# Reshaping an antibody against TusA

We started with an antibody Fv modelled against a largely helical face of TusA, a sulfurtransferase from Pseudomonadota. Its heavy chain (HC) covered a hydrophobic patch and the charged residues around it, with the light chain (LC) alongside.

TusA sequence: MSTTTPGDGADFWDAGGMGCGELILKLRKHLKRMPGQVMRVVAHDAGAIHDIPAFCRMTRNELERYEPETHTFWIRSRLDW

Starting design: VH: QVQLQESGPGLVAPSQSLSITCTVSGFSLSSAIINWVRQPPGKGLEWLGMIFFDDETFYNSALKSRLSISKDNSKSQVFLKMNSLHTDDTARYYCARNLFGRMAYWGQGTTLTVSS VL: DIVLTQSPASLSASVGETVTITCRASGNIYRDLAWYQQKQGKSPQLLVYYASSLVDGVPSRFSGSGSGTQYSLKINSLQPDDFGSYYCQHNDRGTVTFGGGTKLEIK

Predicted starting complex, target first:
Amino acid sequence: MSTTTPGDGADFWDAGGMGCGELILKLRKHLKRMPGQVMRVVAHDAGAIHDIPAFCRMTRNELERYEPETHTFWIRSRLDW
Amino acid sequence: QVQLQESGPGLVAPSQSLSITCTVSGFSLSSAIINWVRQPPGKGLEWLGMIFFDDETFYNSALKSRLSISKDNSKSQVFLKMNSLHTDDTARYYCARNLFGRMAYWGQGTTLTVSS
Amino acid sequence: DIVLTQSPASLSASVGETVTITCRASGNIYRDLAWYQQKQGKSPQLLVYYASSLVDGVPSRFSGSGSGTQYSLKINSLQPDDFGSYYCQHNDRGTVTFGGGTKLEIK
Repeated sequence: MSTTTPGDGADFWDAGGMGCGELILKLRKHLKRMPGQVMRVVAHDAGAIHDIPAFCRMTRNELERYEPETHTFWIRSRLDW
Repeated sequence: QVQLQESGPGLVAPSQSLSITCTVSGFSLSSAIINWVRQPPGKGLEWLGMIFFDDETFYNSALKSRLSISKDNSKSQVFLKMNSLHTDDTARYYCARNLFGRMAYWGQGTTLTVSS
Repeated sequence: DIVLTQSPASLSASVGETVTITCRASGNIYRDLAWYQQKQGKSPQLLVYYASSLVDGVPSRFSGSGSGTQYSLKINSLQPDDFGSYYCQHNDRGTVTFGGGTKLEIK
């Protein structure tokens, strides 16, 4: 299902139960296309709780918000890809 | 089965350049992050840099001007190049596969001695 | 940049004892900390990631803990195979940092 996009490359992505290896690979691809913008990601994999924040710190992207009840992460893409 | 193996020249003179190759098997470099780490004799671990699956590189800021990391996905090889060697660069050099904040798989390392 | 300070630098203990090694960060590292064991002449091996998650196959007598700036690795009931060096590690903003290491020797 396509995501709602405000016209600047902002995106919503429901990764479902996708495993952390594939999840992070695709997350990075998405973020590279939307510098400075926020991506909203739903991720149910049990490892996402620590792998997404670690990935953000490792790659200089910012985890702005995490909502546990909906398994949702808001990630601001860095400007300098 | 995941494996990494380093190979290098062993002995190099000061002011020369180093080239070390990390050959990997059991996984694809197009989906992996590879780090380079060194350890001088009797000392701790020092991170040198890393290369992401999409070729973006990050370097230890103190060494950045002398380092270059590249890879060839089709050959399953990652390359570390270091210029202007000093005797202080004598160390065991490791490559390691990073799994998002942790280095889960390490090579055996290769020893570099920088001596005239 | 974040600095990791391990203590003690060296430690002697007997088989069967319980030991604790600490790693202090110069700023909050949000539990993004890994622990490695390195035996003499061998490559490092990952033991713990995300401060407290044990790698599959690592004996349960190893445990990691901590938050904020202070973290620990505890080894219960030391075995002969546990002697060697231990390193903590953090990633931040494209930089990987190791602690200075702790050498665990048999008494």

Numbering runs sequentially along each chain, and residues without an HC or LC prefix belong to TusA.

At the centre lay M58, surrounded by HC I33, HC M50, HC F52 and HC N98. In CDR-H2, HC D54 and HC E56 faced a basic patch around R28, while in CDR-H3, HC R102 paired with D51. In CDR-L3, LC R93 and LC G94 made backbone hydrogen bonds with R57 and M58, respectively. Keep in mind that every structure and outcome here came from prediction, not measurement.

## 1. HC F58S and LC D32E

The predicted outcome for HC F58S with LC D32E, compared with the start, was a large loss. HC F58 had only grazed R60 and R78, and LC D32 had brushed A54 and R57, yet the variant could not be placed reliably. Such light contacts did not explain the drop, and we kept the starting design.

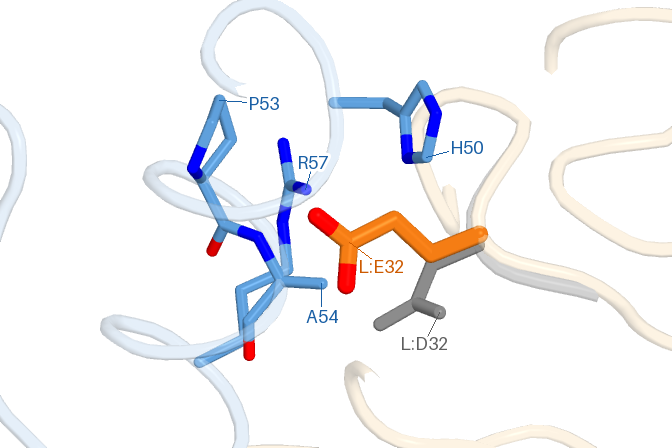
LC D32E is laid onto the earlier pose near H50, P53, A54 and R57, with the old side chain gray, the new one orange and TusA residues blue. The close-ups each come from a single predicted structure, whose polar contacts are dashed; the description keeps to bonds found in a majority of the models.

## 2. HC E56D and HC G101L

For predicted binding, HC E56D with HC G101L was beneficial. The shorter acid kept its salt bridge to R28 and gave up R78. Leucine rested against M58, which glycine had hardly reached, and HC F100 gained A54 and F55, although some heavy-chain contacts with M58 and T59 disappeared. Filling space beside the hydrophobic patch may have helped. Both changes went forward.

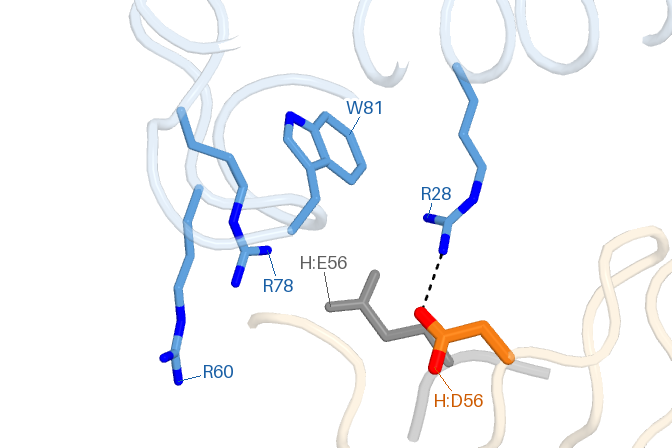
HC E56D is shown with R28, R60, R78 and W81.

## 3. LC N91D and LC D92Y

In the model, LC N91D with LC D92Y likely favored complex formation. LC position 91 touched M58 before and after, while the tyrosine reached R57 from a position that had lacked a steady partner. An aromatic ring can lie against arginine's flat charged group, a plausible source of the gain. Elsewhere, HC D56 picked up K32 and LC Y50 hydrogen-bonded to D51. We kept both changes.

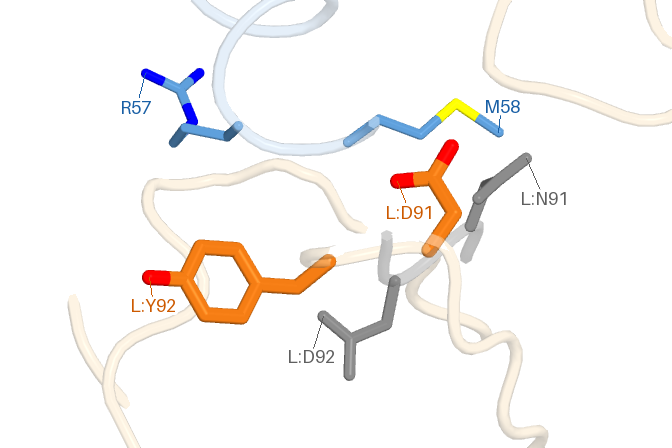
LC N91D and LC D92Y are shown with R57 and M58.

## 4. HC F100R and HC M103I

Against the best design so far, the computed outcome for HC F100R with HC M103I was a gain. Phenylalanine had leaned on I24 and F55; arginine instead touched C20 and formed a salt bridge with D51. HC position 103 had no steady contact either way. Charge pairing probably contributed, though an indirect effect of the isoleucine remained possible. Both were retained.

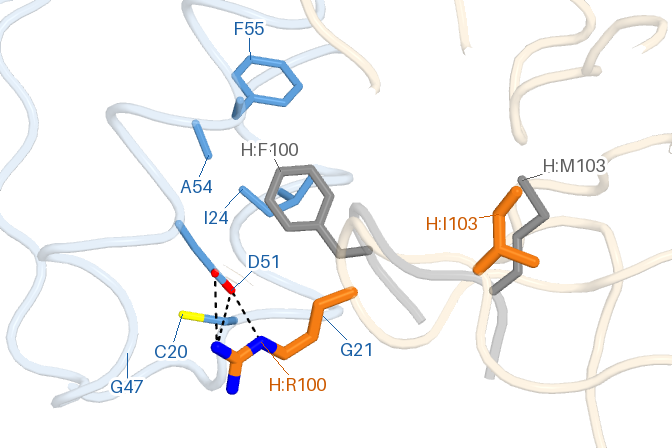
HC F100R and HC M103I are shown with C20, I24, D51 and F55.

## 5. HC F52N and HC R100V

For modelled binding, HC F52N with HC R100V was very harmful. Asparagine traded the ring's contact with R28 for a hydrogen bond to the M58 backbone. Valine still touched C20 but had no charge to offer D51. The pose shifted, and HC D56 lost its salt bridges to R28 and K32. Either change could have started that rearrangement, and neither was kept.

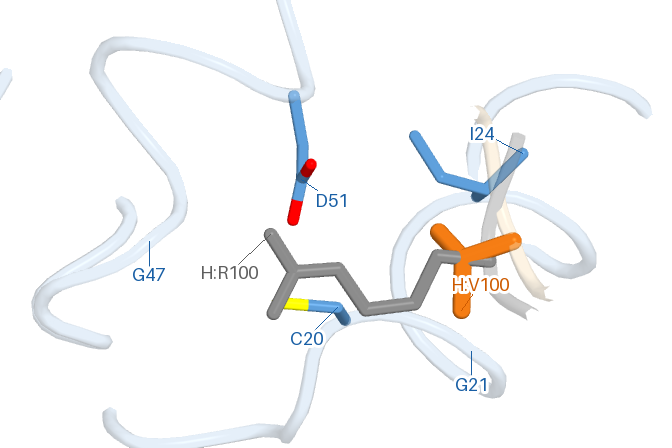
HC R100V is shown with C20, I24 and D51.

## 6. HC D56L and LC R93D

HC D56L with LC R93D was predicted to strongly disfavor complex formation. HC D56 had paired with R28 and K32, while LC R93 had held the R57 backbone and lain against R60 despite their like charges. You might expect an acid to suit R60, but no dependable pose emerged. Lost salt bridges or lost packing may have outweighed any relief from repulsion, and we dropped the pair.

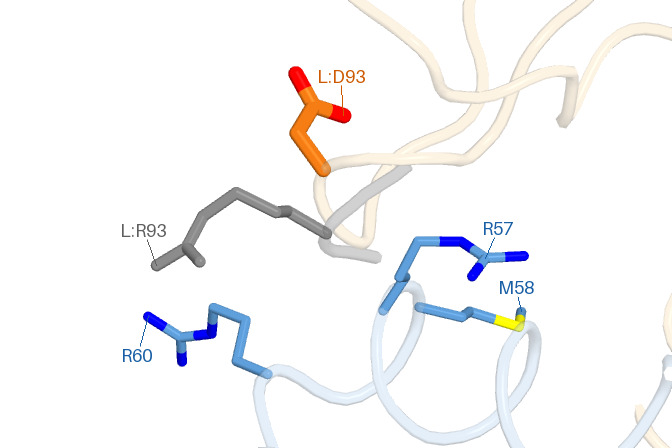
LC R93D is laid onto the earlier pose beside R57, M58 and R60.

## 7. HC F58W and LC V55A

The predicted outcome for HC F58W with LC V55A, relative to the best design so far, was a wash. Where phenylalanine had skimmed R28, the larger tryptophan reached M58 and T59. Meanwhile HC D56 lost K32, perhaps offsetting the new packing. LC position 55 made no steady contact in either form. Neither change went forward from this step.

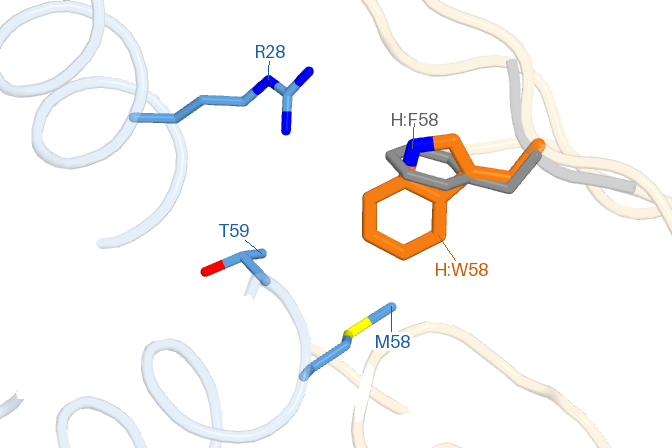
HC F58W is shown with R28, M58 and T59.

## 8. HC F53W and HC L101V

For computed binding, HC F53W with HC L101V was harmful. Tryptophan touched L25 and R28, just as phenylalanine had. Valine kept leucine's contacts with D51 and F55, lost A54, and added I24 and M58. The contacts alone did not explain the loss, though the shorter valine or bulkier ring may have fitted less snugly. Both were set aside.

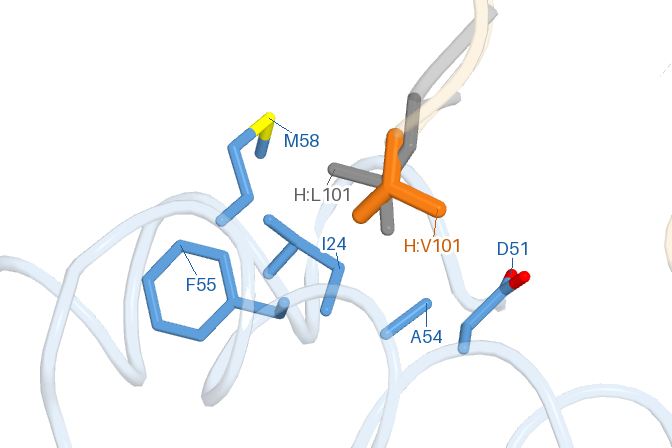
HC L101V is shown with I24, D51, A54, F55 and M58.

## 9. HC L101F, LC D32S and LC R93E

Together, HC L101F, LC D32S and LC R93E were expected to sharply disfavor complex formation. HC L101 had nestled against D51, A54 and F55, LC D32 had formed a salt bridge with R57, and LC R93 had contacted R57 and R60. With the variant's placement uncertain, crowding by the ring and a weakened hold around R57 were only possible explanations. None was kept.

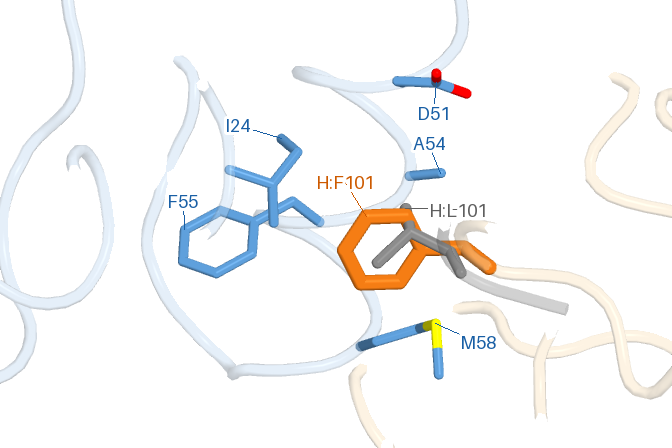
HC L101F is shown with I24, D51, A54, F55 and M58.

## 10. HC M50L, HC F58W and HC A104S

Compared with the best design so far, HC M50L, HC F58W and HC A104S produced a predicted gain. Tryptophan again covered M58 and T59, while leucine gave up methionine's contact with M58. HC position 104 had no steady partner before or after. LC Y50 regained D51 and A54, and LC D91 regained M58.

Recall that the same tryptophan brought no net gain in step 7, so its companions apparently mattered. Perhaps the leucine made room for it. All three changes went forward.

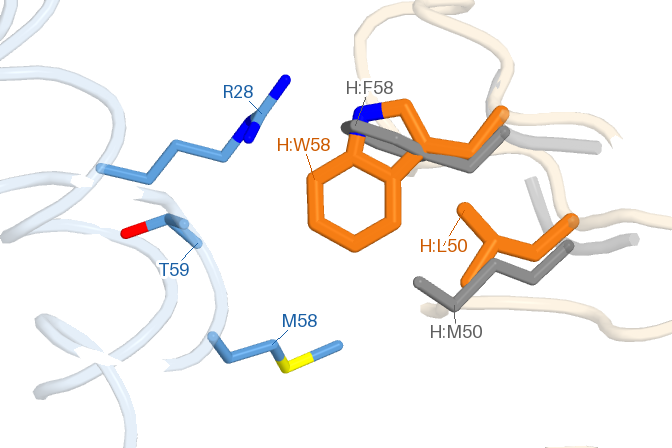
HC F58W and HC M50L are shown with R28, M58 and T59.

## 11. HC D54T, HC R100N and LC D91P

For predicted binding, combining HC D54T, HC R100N and LC D91P was severely harmful. It removed the acid pairing with R28 and K32 from HC position 54, neutralized the partner of D51, and put a backbone-restricting proline where CDR-L3 had touched M58. Any of these might explain why the model found no convincing arrangement. We discarded the variant.

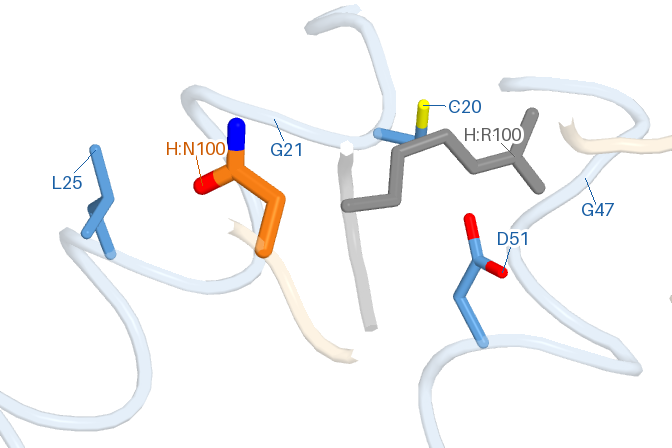
HC R100N is shown with C20, G47 and D51.

## 12. HC S30T, HC F52W and HC F53D

By prediction, HC S30T, HC F52W and HC F53D together likely favored complex formation. Tryptophan extended the old contact with R28 to L25 and T59. Aspartate lost the ring's packing against R28, but kept L25 and added a salt bridge to K29. Threonine merely exchanged a glancing touch on L25 for one on K29, and HC D56 recovered K32.

A broader ring beside another acid plausibly suited this helix, where hydrophobic and basic side chains sit together. We kept all three.

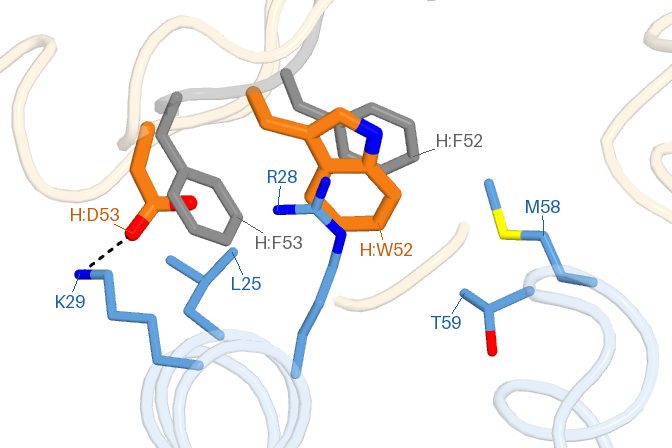
HC F53D and HC F52W are shown with L25, R28, K29 and T59.

## 13. HC W58Y, HC L101R and LC Y50K

The computed outcome for HC W58Y, HC L101R and LC Y50K, against the best design so far, was a large loss. HC W58 had covered M58 and T59, HC L101 had sat among I24, D51, A54 and F55, and LC Y50 had met H50, A54 and D51. The variant had no trustworthy pose. Even with D51 nearby, burying new positive charges may have been costly. None went forward.

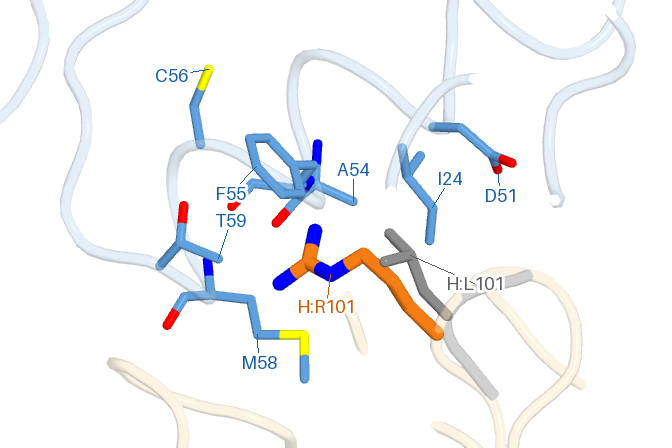
HC L101R is laid onto the earlier pose among I24, D51, A54, F55 and M58.

## 14. HC D56Q and LC Y50F

For modelled binding, HC D56Q with LC Y50F was inconsequential. Glutamine replaced the salt bridges to R28 and K32 with hydrogen bonds, and HC D53 picked up a salt bridge to R28, possibly compensating. Phenylalanine kept H50 but lost A54 and, lacking a hydroxyl, the hydrogen bond to D51. The best design so far stayed as it was.

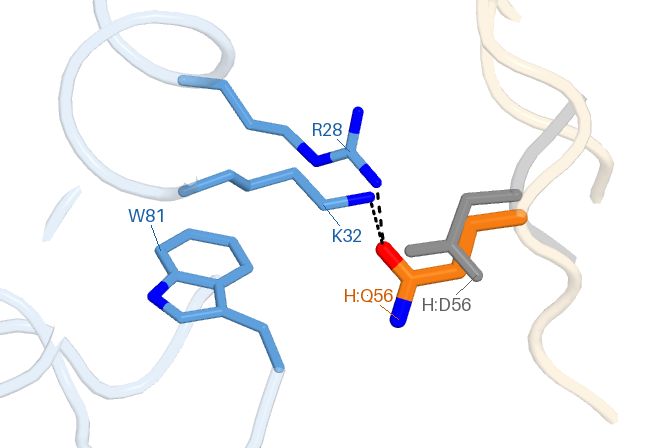
HC D56Q is shown with R28, K32 and W81.

## 15. HC W52I, HC L101F and LC Y30F

HC W52I, HC L101F and LC Y30F were predicted to weigh heavily against complex formation. They removed the broad ring over L25, R28 and T59, enlarged the side chain beside I24 and F55, and took the hydroxyl from a tyrosine touching R57. The new contacts could not be established, so lost coverage and crowding remained guesses. We kept none of them.

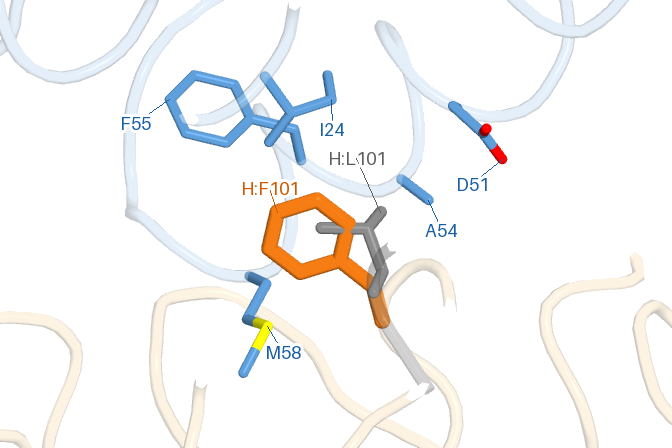
HC L101F is shown beside I24, D51, A54, F55 and M58.

## 16. HC S31I, HC W52Q and LC R93E

Relative to the best design so far, HC S31I, HC W52Q and LC R93E gave a large predicted loss. HC S31 had scarcely reached L25, whereas HC W52 had spanned L25, R28 and T59, and LC R93 had engaged R57 and R60. Replacing the latter two seemed the likelier cause, but the model settled on no clear pose. These changes were dropped.

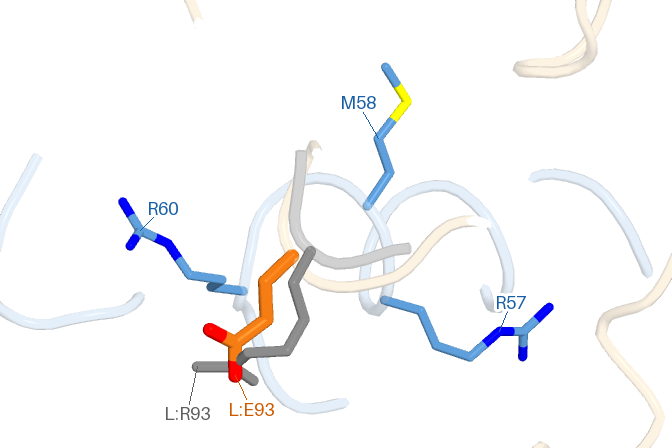
LC R93E is shown with R57, M58 and R60.

## What TusA wants from a binder

The overall best design came from step 12, with a confidently modelled interface and far better predicted binding than the start.

Final design: VH: QVQLQESGPGLVAPSQSLSITCTVSGFSLTSAIINWVRQPPGKGLEWLGLIWDDDDTWYNSALKSRLSISKDNSKSQVFLKMNSLHTDDTARYYCARNLRLRISYWGQGTTLTVSS VL: DIVLTQSPASLSASVGETVTITCRASGNIYRDLAWYQQKQGKSPQLLVYYASSLVDGVPSRFSGSGSGTQYSLKINSLQPDDFGSYYCQHDYRGTVTFGGGTKLEIK

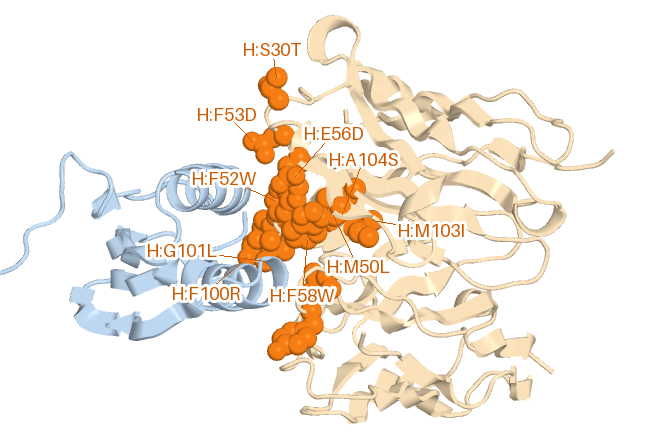
The final complex is shown with TusA pale blue, the binder pale orange and the side chains that differ from the start as orange spheres.

So what did the predictions favor? First, they favored complementary charges: acids at HC positions 53, 54 and 56 facing R28, K29 and K32, HC R100 facing D51, and LC D32 facing R57. Glutamine was tolerated at HC position 56 with the neighboring acids present.

Second, they favored fitted hydrophobic packing, with HC W52 and HC W58 covering L25, M58 and T59, and HC L101 against I24, A54 and F55. On the light chain, they favored rings against R57 (LC Y30 and LC Y92) and H50 (LC Y50, whose hydroxyl appeared dispensable), while LC R93 and LC G94 held the target's backbone.

The predictions argued against combinations that removed the ring at HC position 52, neutralized HC R100, made LC R93 acidic, or replaced HC L101 with valine, phenylalanine or arginine. Because changes always came in groups, each of these single-position lessons is an inference.